Mutating an antibody Fv against a response regulatory domain

The target is a response regulatory domain-containing protein from the Bacteroidota/Chlorobiota group: MKKLLIVDDEKDYLNSLVVSLRKKFDITFATNYSSALGELQKGVDIALIDIRLVKNDEKNIDGLKILEWIKMNKPEISAFIMSSYTEFSYAEHALNLGAKHFFKKPIDIISLTAILQEKG

The starting binder is an Fv, a pair of heavy and light variable domains: VH: QVQLQQPGAELVKPGASVKLSCKASGYTFTNFPMHWVKQRPGHGLEWIGEIWIRYDVDNYNEKIQKKATLTADKSSSTAFMQLSSLTSEDSAVYYCARANLAFGLDVWGAGTTVTVSS VL: DILLTQSPAILSVSPGERVSFSCRASQSIDNLLHWYQQRTNGSPRLLIKYATQSISGIPSRFSGSGSGTDFTLSINSVESEDIANYYCQQFYDQRWTFGSGTKLEIK

Structure prediction before any mutation:
Amino acid sequence: MKKLLIVDDEKDYLNSLVVSLRKKFDITFATNYSSALGELQKGVDIALIDIRLVKNDEKNIDGLKILEWIKMNKPEISAFIMSSYTEFSYAEHALNLGAKHFFKKPIDIISLTAILQEKG
Amino acid sequence: QVQLQQPGAELVKPGASVKLSCKASGYTFTNFPMHWVKQRPGHGLEWIGEIWIRYDVDNYNEKIQKKATLTADKSSSTAFMQLSSLTSEDSAVYYCARANLAFGLDVWGAGTTVTVSS
Amino acid sequence: DILLTQSPAILSVSPGERVSFSCRASQSIDNLLHWYQQRTNGSPRLLIKYATQSISGIPSRFSGSGSGTDFTLSINSVESEDIANYYCQQFYDQRWTFGSGTKLEIK
């Protein structure tokens, strides 16, 4: 099974993703920028990363910073971005940085699983 | 050759503002965040803030009274820091430095010495 | 904020001696720490990344060790060009901080 890192600061949503995906992937997770870097350094195949990782900070782009880190340090990782926010420029930047897909929350689990298996 | 060019000195009066420039060359300006670092005479390094130029997102050291505003001009590959309401405590060398996310602040400007004098 | 405490403030050694610089973090920061050198009238220079990793163009006499809260920069055999201030810097969170610095002097 491929190793999937999920990065999201919303614990309930993160747990729901883990439960839904654990039969298909070997899952590790992080809730913030620093712990995500820790997991990435240990090695993963796929990363699914939420853009905003700090509550009540509308300017937070920590997920995009993680994607930039992946591009520079471990470009072999298949990176995917998810977000509740639909700013077109963030989706364009994520794809230009090599993200395989940009998901708008709430994400359909069947679609998510299929895309992660196909492109991941 | 990756380089960051800063003017050497600025003399300003108390209460005034100054806009410090940092011109980048030798790399794709938008691919790397720019950081600013303050160093008062006889003191260590103090992080002021960063701008992620691709996203136009700026963050600041909130423990310092916010005096800085960070901007960037993509067309001229130049980062700017405006310092406002200057006092003698703002007399310092101000560095710009490129963050390489793999390696930290890997390229530094020579610094601009700001002197606040009545 | 994550506080980085460097000790001692001044190290005074003879040429050829081994020297070690201490940096202590107020909480665990894993390996998310860099070391910088700043010579008199110069800009800082990145020496060691991720606490222990070497950087191309930096003399091999410089090395880093530690993780978590306790970090060490070492120079195996001090040379006169190593007279400088040395700073640790954490990037564990988004509010980067530098240590207070240690000045290296030659006796």

Binder residues are marked HC or LC for heavy or light chain, and residues without a prefix belong to the target. Numbering runs sequentially along each chain and follows no antibody scheme. The structures and all effects on binding come from computational prediction, and none has been measured.

The site is almost entirely helical. On one side, Y33, S34, L37, G38 and Q41 face the light chain. On the other, the heavy chain meets a stretch running from I61 to N73, along with H93. Here the hydrophobic I61, L64, W69 and M72 lie among the charged D62, K65 and E68. In the starting model, CDR-H2 lies over I61, K65, E68 and H93, while HC L101 of CDR-H3 rests against E68, W69 and M72. Each trial mutates the best design so far and is judged against it.

Trial 1. With LC Y92L, the binder is predicted to underperform the starting design by a wide margin. The CDR-L3 tyrosine lies against S34, and with leucine in its place the Fv has no reliable placement on the target. Leucine is hydrophobic but lacks the flat face and hydroxyl of tyrosine, which may be better suited to covering a small polar residue. The tyrosine stays.

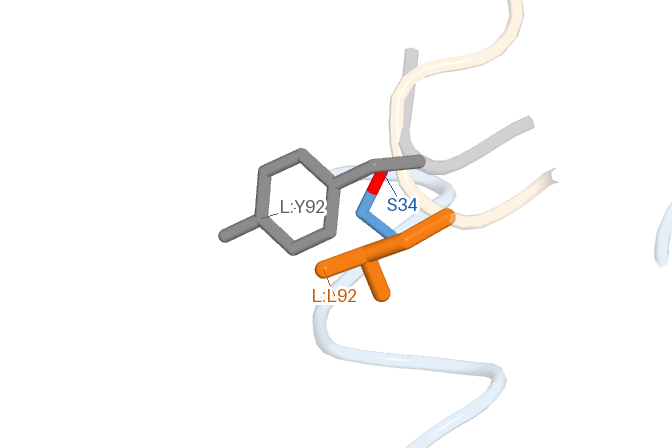
LC Y92L beside S34, with the old side chain in gray, the new one in orange and the target in blue. Only one of the repeated predictions is pictured each time, with dashes for its possible hydrogen bonds; the text follows the consensus of the predictions, so the two can differ.

Trial 2. For HC N31D, predicted binding shows a gain over the starting design. This CDR-H1 position is peripheral: asparagine just grazes E68, and aspartate grazes both E68 and M72. The mutation adds a negative charge with almost no change in shape, and contacts this faint do not explain the improvement. HC D31 is carried forward.

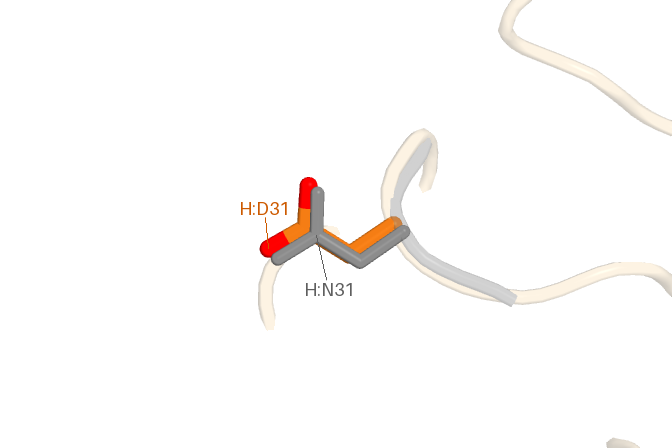
HC N31D, with no target residue close enough to be drawn.

Trial 3. The expected consequence of LC Q94H is much weaker binding. Glutamine at this CDR-L3 position leans on Y33 and hydrogen bonds to K65. Histidine keeps the bond to K65 and both touches and hydrogen bonds to D62, but gives up Y33. The extra polar contact evidently does not compensate, perhaps because a rigid ring cannot serve both parts of the site as the flexible glutamine does. The mutation is dropped.

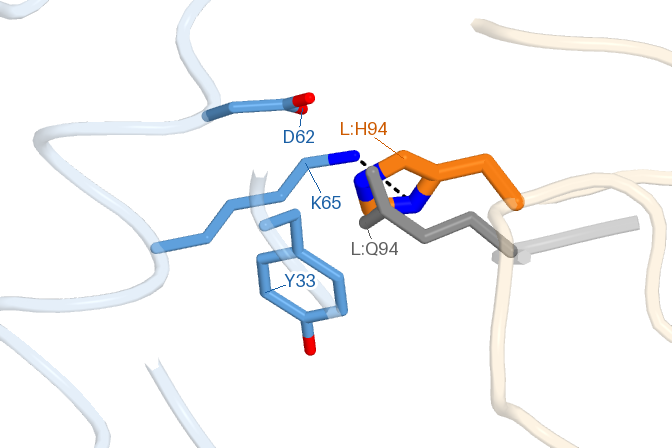
LC Q94H with target residues Y33, D62 and K65.

Trial 4. Carrying HC F32A, the binder is predicted to fall short of the best design so far. The CDR-H1 phenylalanine rests on M72, a favorable pairing of an aromatic ring with a sulfur-containing side chain, whereas alanine makes no lasting contact with the target. A backbone hydrogen bond appears between HC L101 and N73, but removing the ring probably costs more in hydrophobic cover or loop support. HC F32 is retained.

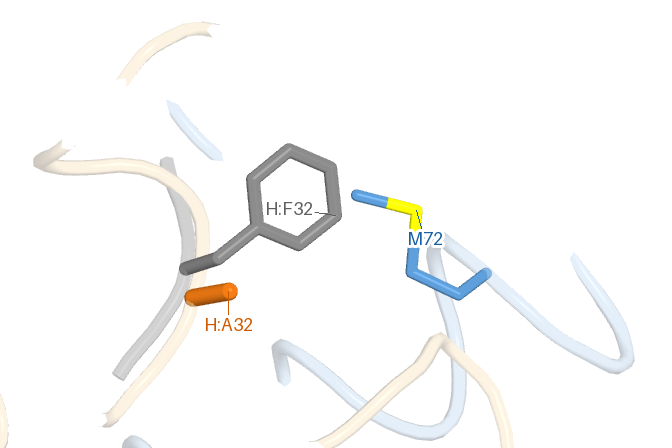
HC F32A with target residue M72.

Trial 5. For HC N100V + LC Y50V, the prediction is a large loss of binding relative to the best design so far. HC N100 in CDR-H3 only brushes M72, while LC Y50 in CDR-L2 lies against Q41 and hydrogen bonds to W69. The double mutant has no dependable docked position. Valine offers neither the reach nor the hydroxyl of tyrosine, making that change the more obvious suspect, but a branched residue could also distort CDR-H3. The effects cannot be separated, and neither mutation is kept.

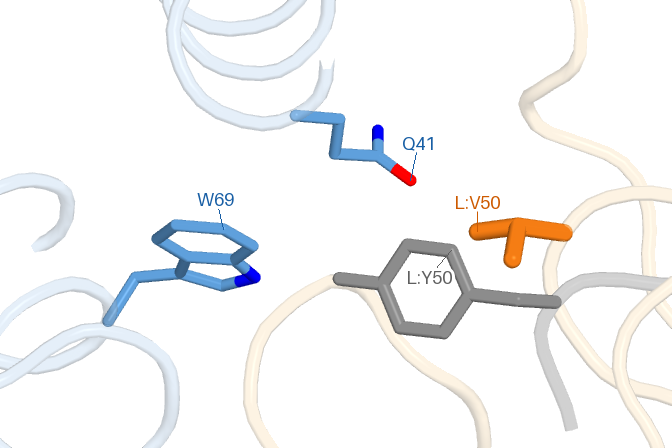
LC Y50V with target residues Q41 and W69.

Trial 6. HC R54K weakens predicted binding. The CDR-H2 arginine forms a salt bridge with E68 and lies against H93, and lysine does both as well. Nearby, HC Y55 loses its contact with Y90, while HC L101 gains the backbone bond to N73. Charge alone therefore seems insufficient: the broad, planar guanidinium may fit between E68 and H93 better than a compact amine. Arginine stays.

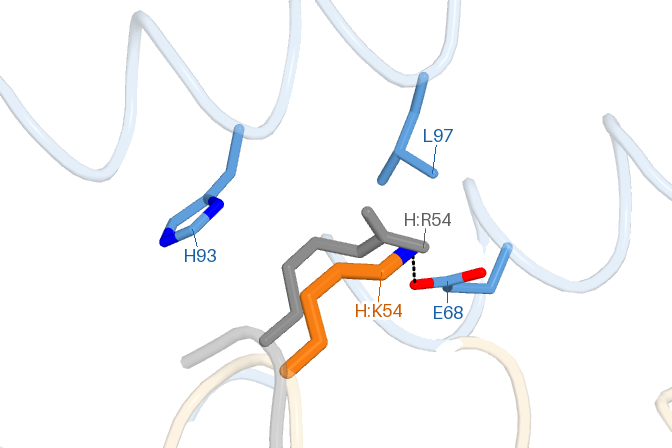
HC R54K with target residues E68, H93 and L97.

Trial 7. With HC E50L, the binder is expected to perform far below the best design so far. The glutamate, at the base of CDR-H2, forms a salt bridge with K65, and the leucine variant cannot be placed on the target with any certainty. A greasy side chain facing a lysine's charge is one plausible cause, and disturbance of the Fv's own loops is another. The mutation is discarded.

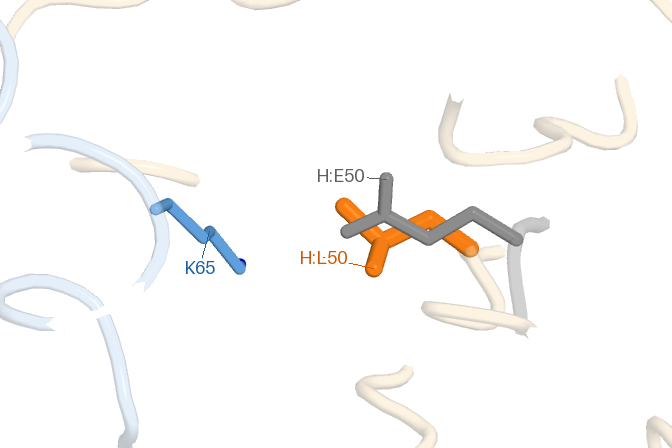
HC E50L with target residue K65.

Trial 8. Modelled binding for HC R54Y shows a severe loss. Arginine's salt bridge to E68 and its contact with H93 give way to a complex with no well-defined arrangement. Tyrosine has a flat surface to offer the histidine but no positive charge for the glutamate, and its stiff ring may be hard to accommodate. The best design so far is unchanged.

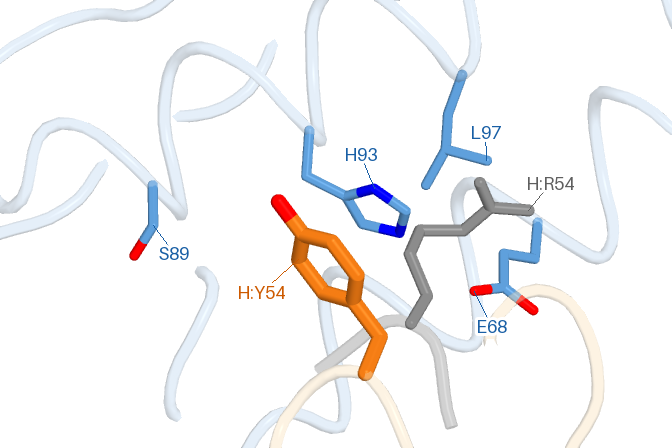
HC R54Y with target residues E68, S89, H93 and L97.

Trial 9. The predicted consequence of HC D31R + HC F103L is greatly weakened binding. HC D31 only skims E68 and M72, and HC F103 in CDR-H3 has no persistent target contact, yet the variant finds no convincing binding mode. One mutation reverses a charge and adds bulk at the rim, and the other might alter how CDR-H3 sits. The contacts do not tell us which matters, and both are dropped.

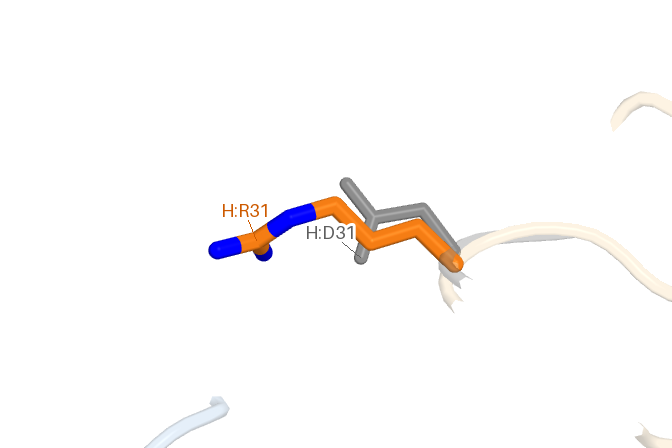
HC D31R, with the variant laid onto the earlier design's pose and no target residue near enough to be drawn.

Trial 10. With HC F103T, the binder is predicted to outperform the best design so far. Neither phenylalanine nor threonine holds a contact with the target, so the effect is presumably indirect, with the smaller, branched residue letting CDR-H3 settle differently. HC L101 gains its backbone hydrogen bond to N73, although that bond also appeared in the weaker variants of trials 4 and 6 and cannot be the whole explanation. HC T103 is carried forward alongside HC D31.

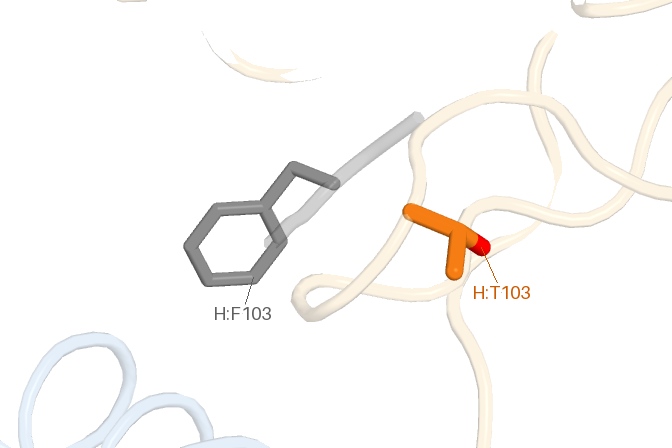
HC F103T, with the old binder laid onto the new pose and no target residue within drawing range.

Trial 11. When LC Q94H is tried on this updated design, predicted binding shows a large loss. Glutamine now rests against Y33 and hydrogen bonds to D62, and histidine keeps only the bond to D62. The polar partners differ from those in trial 3, but the contact with Y33 disappears both times, which points to it as the likely cost. Glutamine is retained.

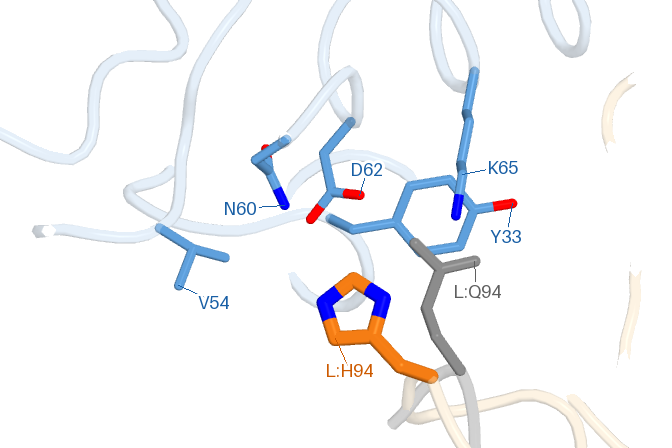
LC Q94H with target residues Y33, V54, N60, D62 and K65.

Trial 12. LC L32F + LC L33F strengthens predicted binding. In CDR-L1, LC L32 touches S34 and L37, whereas LC F32 spreads over L37, G38 and Q41. Glycine leaves an open patch on a helix, which a flat ring is well suited to cover. LC position 33 makes no lasting target contact with either side chain, though it could shape the loop, so the credit belongs to the pair. Elsewhere, LC Y92 gains a backbone hydrogen bond to S34 and HC E50 loses its salt bridge to K65, suggesting that trial 7 reflected more than the loss of that bridge. Both mutations are carried forward.

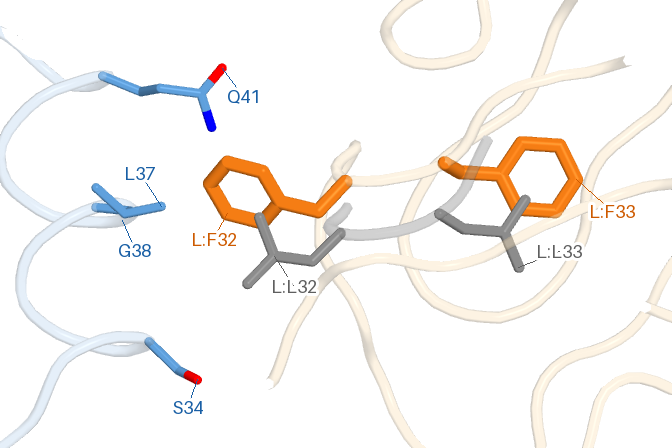
LC L32F + LC L33F with target residues S34, L37, G38 and Q41.

Trial 13. Carrying HC R54F, the binder is predicted to lag far behind the best design so far. Phenylalanine keeps the contact with H93 but cannot form the salt bridge to E68. HC Y55 also loses its packing against E68, and HC L101 comes away from M72. In exchange, HC E50 regains K65, HC W52 touches I61 and HC Y55 hydrogen bonds to H93. These gains apparently cannot make up for the loosened hold around E68 and M72, and arginine stays.

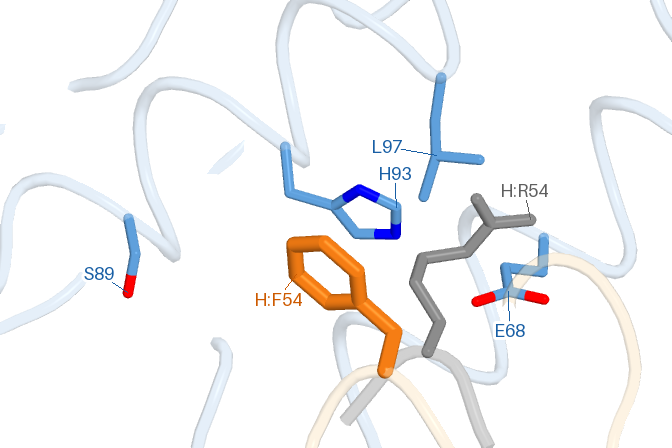
HC R54F with target residues E68, S89, H93 and L97.

Trial 14. For HC Y55S + LC D93E, computed binding drops far below that of the best design so far. HC Y55 in CDR-H2 nestles among I61, L64, E68 and H93 and hydrogen bonds to E68, while LC D93 in CDR-L3 merely grazes S34. The variant has no trustworthy placement. Serine keeps a hydroxyl but lacks the ring that fills this space, which is the likelier cause, although the longer acid is not tested separately. Neither mutation is kept.

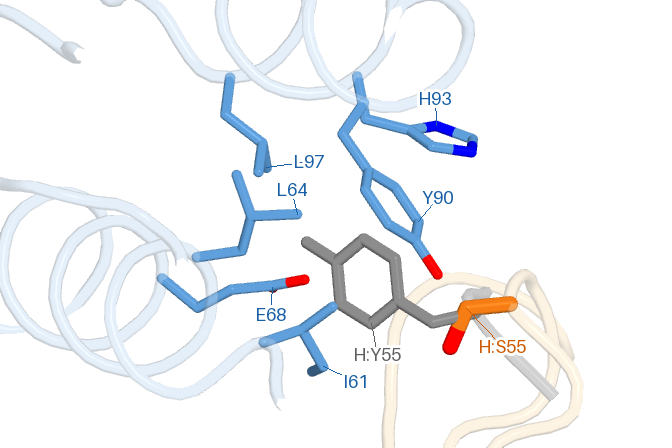
HC Y55S, with the variant laid onto the earlier design's pose, near target residues I61, L64, E68, Y90, H93 and L97.

Trial 15. The modelled consequence of LC F32W is much weaker binding. Tryptophan still reaches L37 and Q41 but loses the contact that phenylalanine makes with G38. The larger indole may be unable to lie close against the helix. Leucine did not contact G38 either, so this patch seems to call for a particular size and shape. Phenylalanine remains.

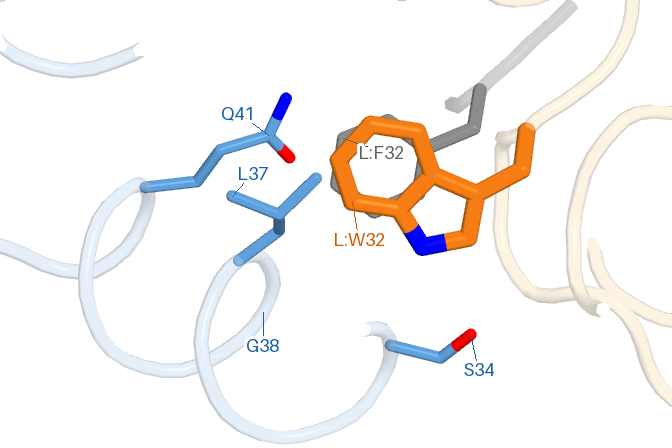
LC F32W with target residues S34, L37, G38 and Q41.

Trial 16. With LC N31Y + LC Y92N, the binder is expected to do far worse than the best design so far. In CDR-L1, the hydrogen bond from LC N31 to Q41 becomes a simple packing contact. LC N92 keeps the backbone bond to S34 but loses the cover that tyrosine provided. The whole Fv shifts on the target, and HC L101 loses M72. The result is consistent with the preference for tyrosine in trial 1, but either mutation could be responsible, and both are dropped.

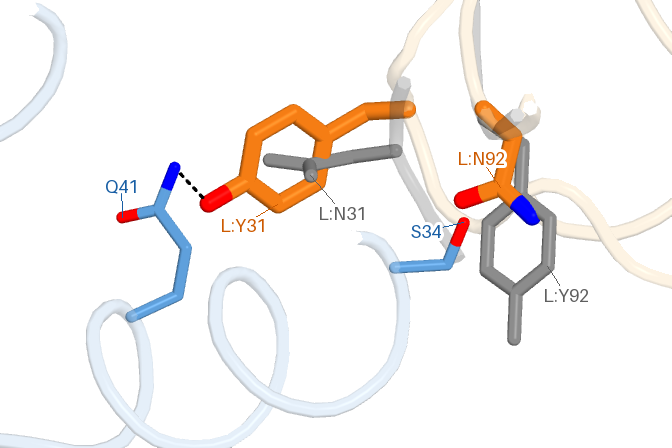
LC N31Y + LC Y92N with target residues S34 and Q41.

Trial 17. For HC R54H, predicted binding shows a large loss relative to the best design so far. Histidine touches and hydrogen bonds to H93, but it is short and mostly uncharged, and the salt bridge to E68 disappears. The surrounding gains and losses repeat those of trial 13, and LC F32 also slips off G38. Across the substitutions here, lysine keeps the bridge and suffers least while all the rings fare much worse, suggesting that a long positive side chain is what counts most. Arginine is kept.

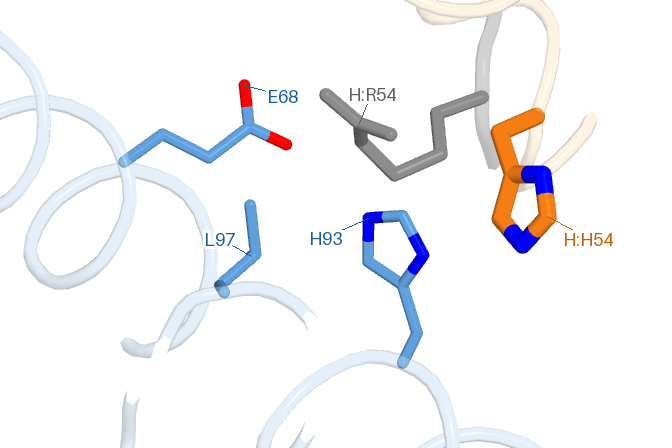
HC R54H with target residues E68, H93 and L97.

The best design overall is that of trial 12, combining HC N31D + HC F103T + LC L32F + LC L33F. It is predicted to bind far better than the starting Fv, and its interface is modelled with confidence.

Its sequence is: VH: QVQLQQPGAELVKPGASVKLSCKASGYTFTDFPMHWVKQRPGHGLEWIGEIWIRYDVDNYNEKIQKKATLTADKSSSTAFMQLSSLTSEDSAVYYCARANLATGLDVWGAGTTVTVSS VL: DILLTQSPAILSVSPGERVSFSCRASQSIDNFFHWYQQRTNGSPRLLIKYATQSISGIPSRFSGSGSGTDFTLSINSVESEDIANYYCQQFYDQRWTFGSGTKLEIK

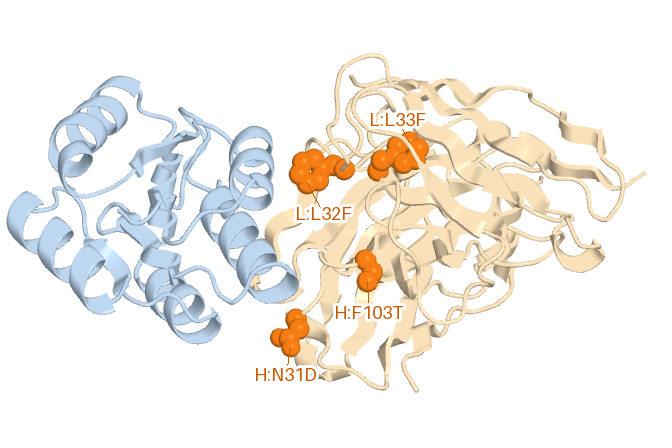
The final complex, with the target in pale blue, the binder in pale orange and the side chains that differ from the start as orange spheres.

On the heavy chain side, the predictions favor a close hold around E68. That means arginine at HC 54 to pair with the acid and lie against H93, and tyrosine at HC 55 to fill the space by I61 and L64 while hydrogen bonding to E68. HC W52, HC V57 and HC L101, none of them varied here, supply hydrophobic cover from I61 across to M72. HC F32 and HC E50 are worth keeping even though their starting contacts are not prominent in the final model. Aspartate at HC 31 and threonine at HC 103 are also favored, apparently for indirect reasons.

On the light chain side, the models prefer phenylalanine at LC 32 over L37, G38 and Q41, introduced together with LC F33. They also favor tyrosine at LC 92 against S34, and a flexible glutamine at LC 94 that rests on Y33 while hydrogen bonding to D62 and K65. LC N31 and LC Y50 provide hydrogen bonds to Q41 and W69 respectively, though each was only mutated as part of a pair.

The predictions argue against rings at HC 54, leucine at HC 50, tryptophan at LC 32, histidine at LC 94 and shrinking the aromatic residues that face the target. In these models, a new hydrogen bond is a poor trade for the salt bridge to E68 or for close packing against the helices.